# Antibody variants against a TIGR02266 family protein

## The target and its site

The target was a TIGR02266 family protein from Cystobacterineae, and the sequence used may represent one domain of it. The site spanned several strands, which presented aromatic side chains among arginines, and adjoining loops rich in polar and charged residues.

Target sequence: MDGNRRHKRIPSRLRCWCEGDNVTFYARVGDLSEGGLFLRTSTPLARGSRTLVRLHGEDRHELRAEATVIWARSEESSAAQGGEQAGPPGMGLQFAELAPPALEHLRRILAQEQRGTGALD

Starting antibody Fv: VH: EVQLVQSGAEVKKPGASVKVSCKASGYTFTDYYIHWVRQAPGQGLEWIGYINPDKGTTTYRRKFQGRVTMTADTSTSTVYMELSSLRSEDTAVYYCARIIDDYFYLPYFEYWGQGTLVTVSS VL: DVQVTQSPSSLSASVGDRVTITCRSSQSLQGVDGDNFLSWYLHKPGKAPQLLIYEASTRASGVPDRFSGSGSGTDFTLTISSLQPEDFATYYCQQSMYEPFTFGQGTKVEIK

Computed backbone of the complex, before any changes:
Amino acid sequence: MDGNRRHKRIPSRLRCWCEGDNVTFYARVGDLSEGGLFLRTSTPLARGSRTLVRLHGEDRHELRAEATVIWARSEESSAAQGGEQAGPPGMGLQFAELAPPALEHLRRILAQEQRGTGALD
Amino acid sequence: EVQLVQSGAEVKKPGASVKVSCKASGYTFTDYYIHWVRQAPGQGLEWIGYINPDKGTTTYRRKFQGRVTMTADTSTSTVYMELSSLRSEDTAVYYCARIIDDYFYLPYFEYWGQGTLVTVSS
Amino acid sequence: DVQVTQSPSSLSASVGDRVTITCRSSQSLQGVDGDNFLSWYLHKPGKAPQLLIYEASTRASGVPDRFSGSGSGTDFTLTISSLQPEDFATYYCQQSMYEPFTFGQGTKVEIK
């Protein structure tokens, strides 16, 4: 588990469209790294699903990235676990290997989010 | 002020294609997606898809996939929608639309073209 | 596809009447932060649609105070507090949370 986490996660509120096989829907980011993200949604895709994430940073250019759902937490599952410690509904996504221009774009987004959260201050 | 001005009405036969233009003014053309929506006679509004005019990337509603092509010309601030293999049920008023300011990620359509009637008849 | 269904399909009203139109979605349009991805439009023959309300309850720029939106999740309402002559039109709700974006079938508001 620790061997698969190569990138630190940064809290985020970015807006995102998530394309699944039969559904494309809007979601909010919970955290973001070079390797993946947590999407906050009441309609998570199933674990193992492949998806295209369309992520919107501060500029008006969309970052498109392929990803795989590595875990999901449904609204029903979150409620059944008694609330506060269960965490919000959503899914964890692992990015596929990004081409250099997409990776550079992602890094710019991460730098912007780091400044916005005050996490470095 | 934001304006979207569309090309004029078209009459086509089944099997033909139509290309509708939508010229934008009053804002930075590449900052906002342009969506297309149609209304057939006696029917409600139907979303077709959108184009990102900066990158040329598109998303089409599944029923139009393979028959619709959207393109953008940044030098003239104009978007085009081409619909091929026309059928009588494609008779409709076609609208281009842009989302509200500051919501470039959600389709709340504040600005609309005047509409282009496309009539498909044998 | 997520369906949004309006009620009634048509109504007759007089200037000054309070008019209420409902919109029901087949899926919740409420995000985890509590916002609702639904909008309302006014449409007159020969004219482009006009955005009235977005995010369920936010009035678009230039839209008079007599128009208000409410609701959450799957059930939404457009209210016109005192109908004016220019308000006789067809009204559409639209959901913005799922592609394809879908419109209600419309509610025609006619002069009584």

Residues were numbered sequentially along each chain rather than by an antibody scheme, and binder residues are labelled heavy or light. Every structure, and every gain, loss or lack of change in binding, was estimated by computation rather than measured. Each mutant was made from the incumbent, the best design up to that point, and compared with it.

In the starting model, CDR-L3 lay along target V23 to Y26, and CDR-L1 reached target R40. CDR-H3 met target R15, W17, Y26 and H56, while CDR-H1 and CDR-H2 faced the target loop carrying R60, H61 and E62.

## CDR-L3 and the target strand

Light Y98->T replaced a tyrosine that rested against target V23 and F25. With this mutation, the predicted hold of the binder on the target loosened greatly, and the incumbent was retained. The mutant could not be placed reliably, so its contacts were unknown. A short, branched threonine presumably could not cover the hydrophobic patch as the ring had.

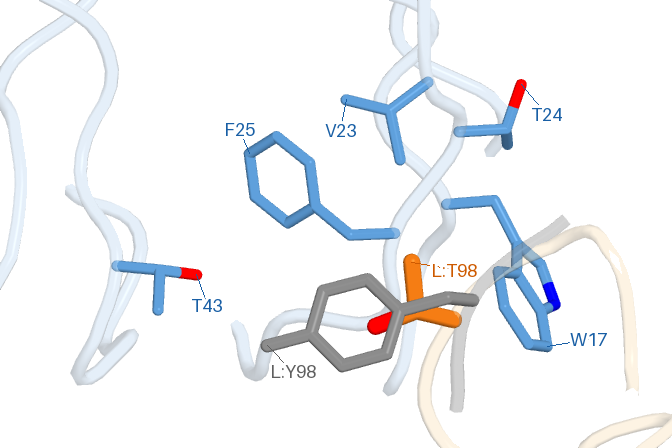
Light Y98->T near target V23, T24 and F25, with the old side chain in gray, the new one in orange and target residues in blue. These views use one predicted model apiece and draw its polar contacts as dashes; only those that persist from model to model count as bonds in the text.

Light E99->S shortened a glutamate that lay against target W17 and T24, shared a backbone hydrogen bond with T24 and formed a salt bridge with target R54. The prediction was a large reduction in binding, and the mutation was dropped. No dependable model of the complex emerged. Serine probably lacked the length to reach either the tryptophan or the arginine.

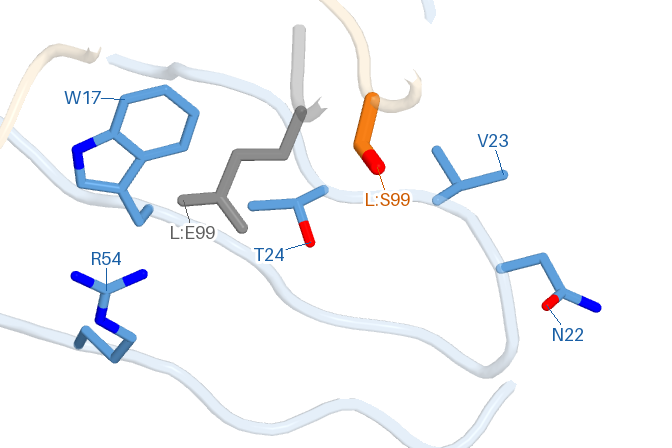
Light E99->S with target W17, T24 and R54.

## The heavy loops and the surface around target Y26

Heavy Y105->D altered a CDR-H3 tyrosine that packed against target R15, Y26 and H56, hydrogen bonded to R15 and made a backbone hydrogen bond with target W17. The mutant was predicted to bind more strongly and became the incumbent. Aspartate kept the backbone bond and the contact with target H56 and added a hydrogen bond to target Y26, while heavy F104 also settled against H56. A compact hydrogen bond acceptor seemed to suit this position better than a large ring.

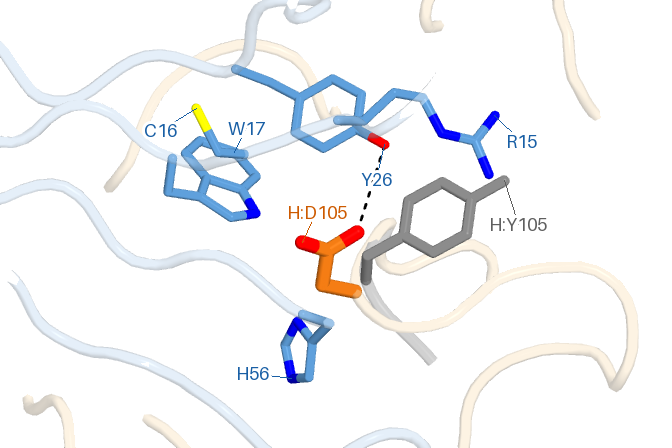
Heavy Y105->D among target R15, W17, Y26 and H56.

Heavy D54->Y changed a CDR-H2 aspartate that, in the incumbent, only grazed target H61. With tyrosine there, the modelled hold tightened, and the mutation was carried forward. The ring lay against target H61, and light D33 gained a salt bridge with target R13, although heavy Y33 lost its packing with target H56 and heavy K55 its packing with H61. Either the new ring contact or the removal of a poorly paired charge could have been responsible.

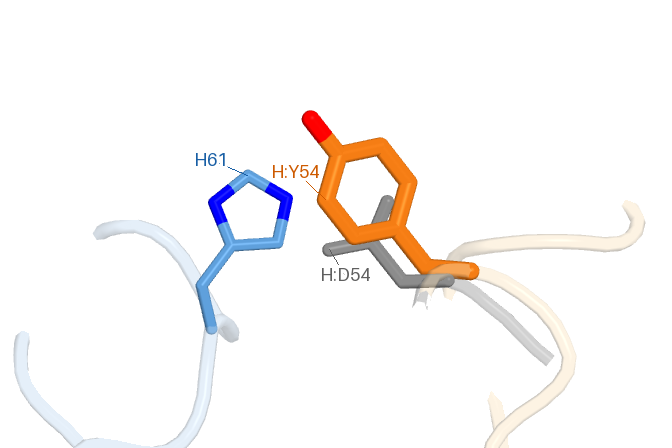
Heavy D54->Y beside target H61.

Light F37->W enlarged a CDR-L1 ring that leaned on target Y26. The computed effect was a sharp reduction in binding, so phenylalanine stayed. The binding orientation was too uncertain for contacts to be read. One plausible explanation was that the space beside target Y26 could not accommodate an indole.

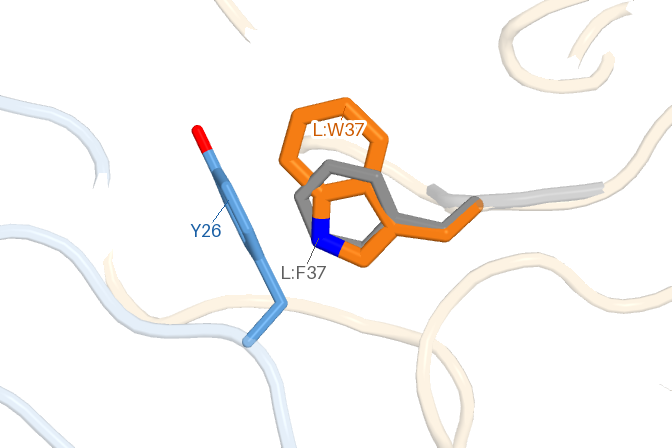
Light F37->W beside target Y26, laid onto the earlier design's pose.

Heavy F104->P replaced a CDR-H3 phenylalanine that by then made only marginal contact with target R15. This mutant was expected to bind more strongly and took over as the incumbent. Proline packed against target R60, and the salt bridge between light D33 and target R13 disappeared. Because proline restricts the backbone, it may have steadied the loop next to heavy D105 at little cost in lost contact.

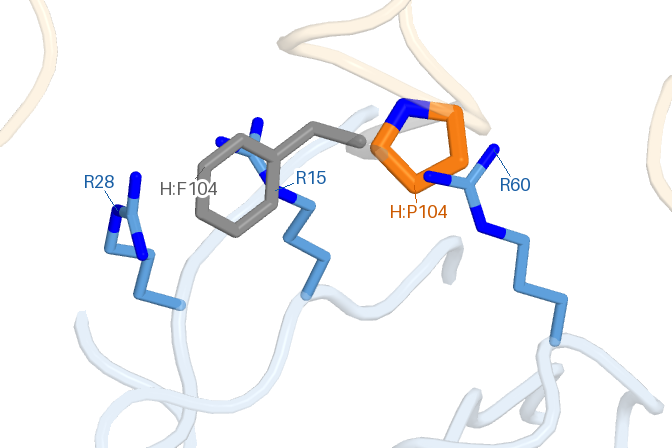
Heavy F104->P with target R15, R28 and R60.

## The light loops, the strand and the flanking arginines

Light E99->Q removed the charge from the glutamate that touched target W17 and T24 and paired with target R54. With the amide, the predicted hold loosened, and the incumbent stood. Glutamine preserved the packing and the backbone bond, but the salt bridge became a hydrogen bond. Several heavy chain contacts also shifted: heavy T59 gained a hydrogen bond to target R54, for example, and heavy D31 lost its packing with target R60. Together with the serine mutant, this suggested that both length and negative charge mattered.

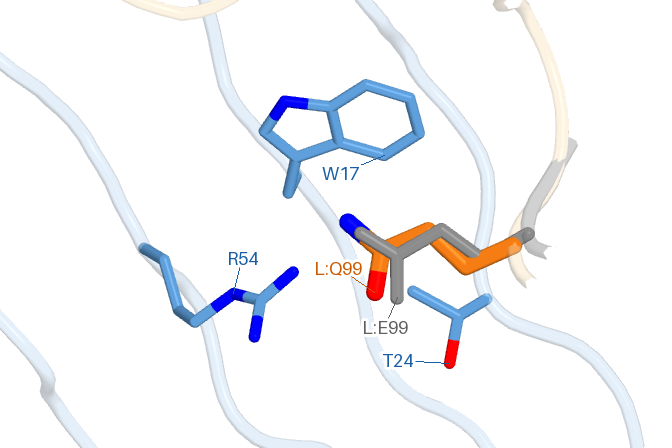
Light E99->Q with target W17, T24 and R54.

Light M97->W changed a CDR-L3 residue whose contact was a backbone-to-backbone hydrogen bond with target Y26. The prediction was for greatly reduced binding, and methionine was kept. The complex could not be modelled with confidence. The backbone bond alone did not explain the sensitivity, though a bulky, rigid side chain might have disturbed the pairing of loop and strand.

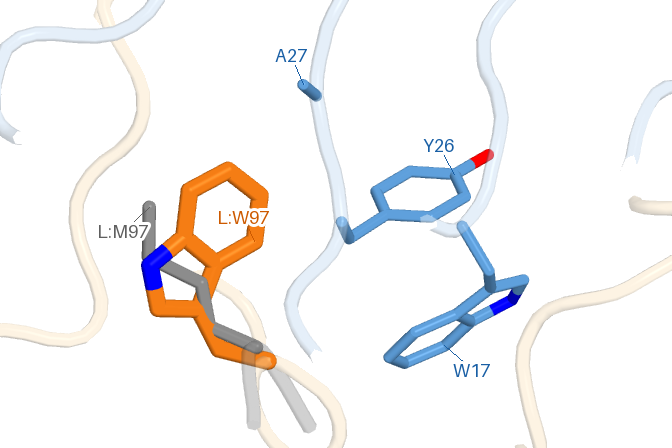
Light M97->W near target W17, Y26 and A27.

Light G31->D added a side chain at a CDR-L1 position that had no consistent contact with the target. The mutant was computed to bind more strongly and became the incumbent. The aspartate formed a salt bridge with target R15. Elsewhere, hydrogen bonds appeared between heavy D31 and target H61 and between heavy D105 and target H56. Target R60 gained a backbone hydrogen bond with heavy Y103 and lost a hydrogen bond with heavy Y32. Charge pairing with this arginine-rich surface was the likeliest source of the gain.

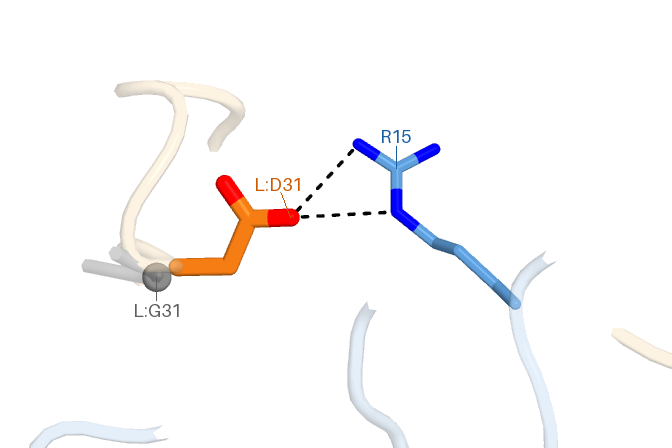
Light G31->D beside target R15.

## The heavy chain and the target loop from H56 to E62

Heavy D105->W replaced the aspartate that packed against target W17, Y26 and H56 and hydrogen bonded to each, with W17 through the backbone. With tryptophan, the modelled hold loosened, and aspartate was retained. The bonds to target W17 and H56 survived, but the indole lay against target H56, R60 and H61 and made no contact with target Y26. Heavy D101 and Y103 lost their backbone hydrogen bonds with target R60, and heavy D31 lost its bond to target H61. As with the original tyrosine, a large ring appeared less suitable than a small acceptor able to bond with target Y26.

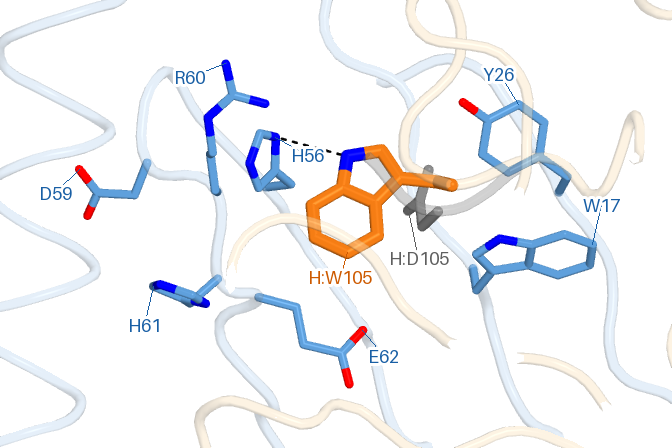
Heavy D105->W among target W17, Y26, H56, R60 and H61.

Heavy Y54->G removed the ring that rested on target H61. The computed effect on binding was negligible, and the incumbent remained. Glycine made no persistent contact, while heavy Y33 gained a hydrogen bond to target H56 and heavy D31 lost its bond to target H61. The ring therefore seemed to contribute little.

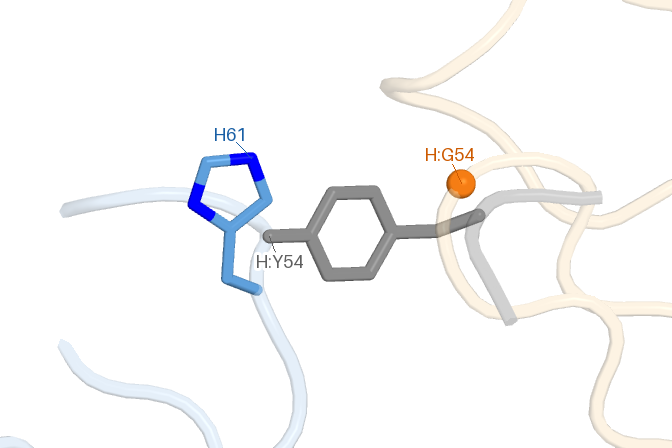
Heavy Y54->G beside target H61.

Heavy Y54->S put a small polar residue in place of the same tyrosine at target H61. This mutant was predicted to bind about as strongly as the incumbent and was not adopted. Serine only brushed the histidine, and heavy Y33 and D31 changed their bonds as they had with glycine. Light D33 gained a salt bridge with target R15, and light D35 lost one with target R28. Since tyrosine, glycine and serine fared alike, the earlier gain at heavy position 54 may have come mainly from removing aspartate.

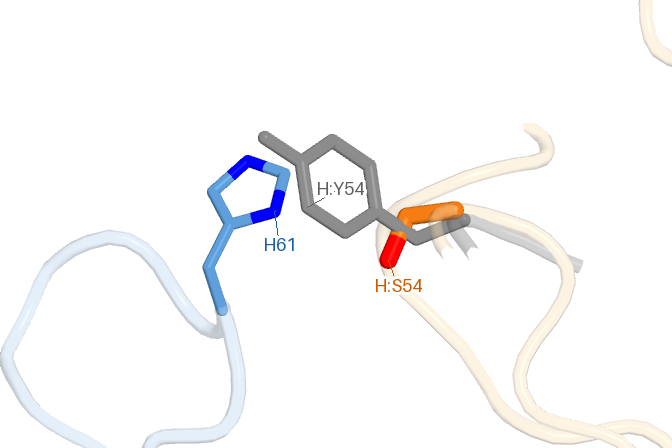
Heavy Y54->S beside target H61.

Heavy K55->F exchanged a CDR-H2 lysine that no longer touched the target consistently. With phenylalanine, the predicted hold was essentially unchanged, and lysine stayed. The ring just reached target E62, and no other contacts changed, suggesting that the position lay at the fringe of the interface.

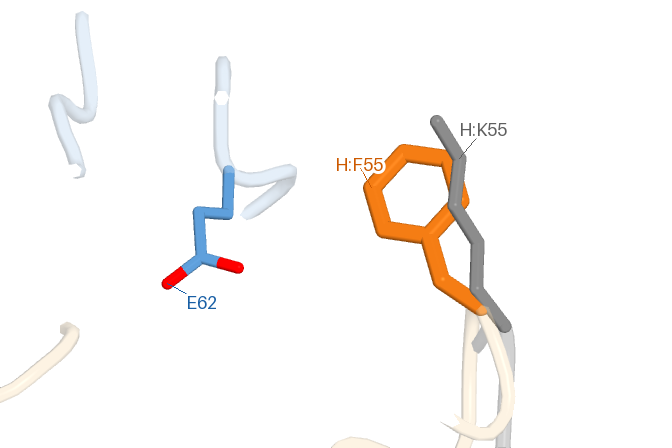
Heavy K55->F near target E62.

Heavy Y33->H altered a CDR-H1 tyrosine that hydrogen bonded to target E62. The prediction was little or no effect on binding, and the incumbent was kept. Histidine bonded to target H56 instead. Heavy Y50 traded its hydrogen bond to target R54 for bonds to target E62 and R64, and heavy T58 gained a backbone hydrogen bond with R64. The rearranged polar contacts apparently made up for those lost.

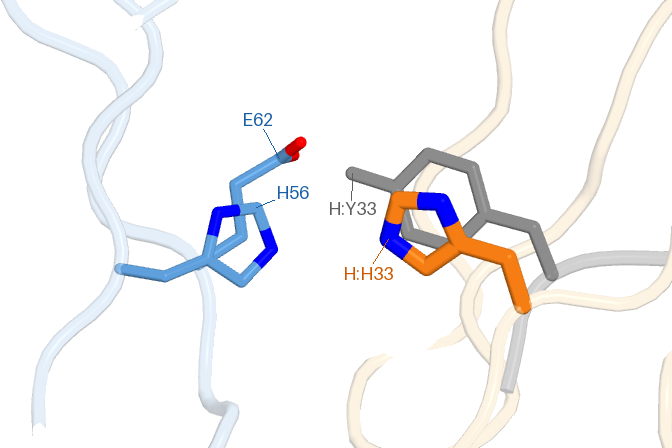
Heavy Y33->H with target H56 and E62.

## Light chain packing near target F25 and R40

Light Y98->N placed a small amide where tyrosine covered target V23 and F25. The mutant was expected to bind less strongly and was set aside. Asparagine merely skimmed target W17, V23, T24 and F25. Elsewhere, heavy Y33 came to rest on target H56, light D33 paired with target R15, and light D35 lost its salt bridge with target R28. Like threonine, asparagine was probably too small and polar for the hydrophobic patch.

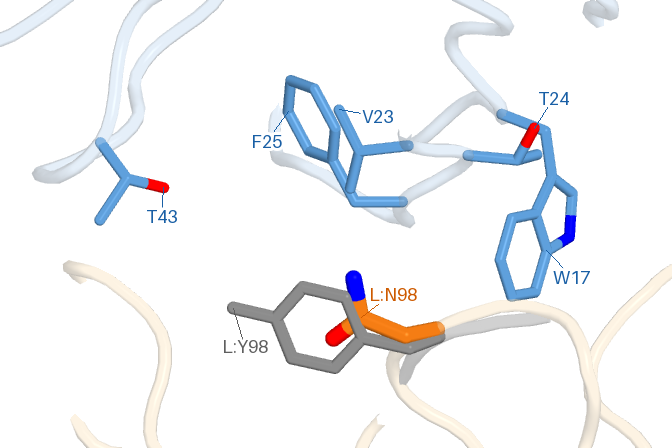
Light Y98->N near target W17, V23, T24 and F25.

Light V32->A trimmed a CDR-L1 valine that sat against target R40 and T41. With alanine, the modelled hold stayed about the same, and valine was retained. Alanine still touched target R40 but no longer T41. Light D33 again gained a salt bridge with target R15 as light D35 lost one with target R28. The contact with the threonine appeared to be dispensable.

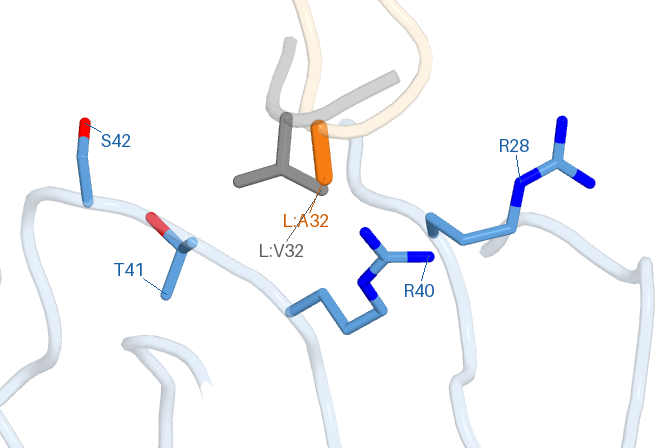
Light V32->A with target R28, R40, T41 and S42.

## The whole interface

The best design carried heavy D54->Y, F104->P and Y105->D together with light G31->D. It was predicted to bind far better than the starting Fv, and its interface was modelled with confidence.

Final antibody Fv: VH: EVQLVQSGAEVKKPGASVKVSCKASGYTFTDYYIHWVRQAPGQGLEWIGYINPYKGTTTYRRKFQGRVTMTADTSTSTVYMELSSLRSEDTAVYYCARIIDDYPDLPYFEYWGQGTLVTVSS VL: DVQVTQSPSSLSASVGDRVTITCRSSQSLQDVDGDNFLSWYLHKPGKAPQLLIYEASTRASGVPDRFSGSGSGTDFTLTISSLQPEDFATYYCQQSMYEPFTFGQGTKVEIK

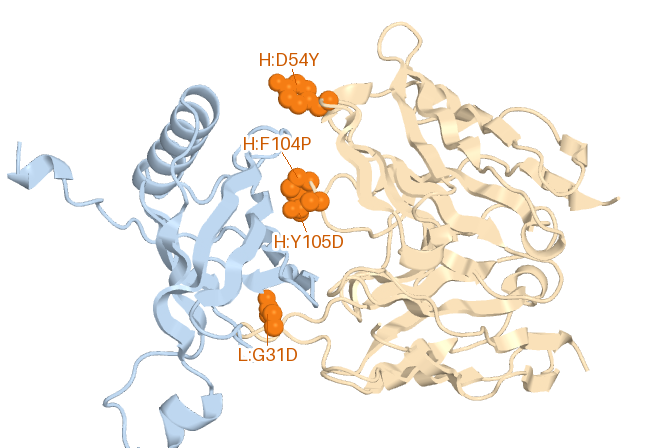
The final complex, with the target in pale blue, the binder in pale orange and the side chains that differ from the start as orange spheres.

On the light chain, the predictions favored a CDR-L3 whose backbone paired with target T24 and Y26, with an aromatic ring at light position 98 over target V23 and F25 and a long acidic side chain at light position 99 reaching target R54. They also favored an acidic CDR-L1, in which light D31, D33 and D35 collectively engaged target R15, R28 and R40, although only light D31 among these was tested by mutation.

On the heavy chain, the predictions favored proline at position 104 and a compact acceptor, aspartate, at position 105 among target W17, Y26 and H56. Heavy positions 33 and 55, like light position 32, tolerated the substitutions tried, and heavy position 54 accepted tyrosine, glycine or serine. The choices to avoid, by predicted binding, were small polar residues at light 98, short or uncharged residues at light 99, tryptophan at light 37 or 97, aspartate at heavy 54 and large aromatic rings at heavy 105.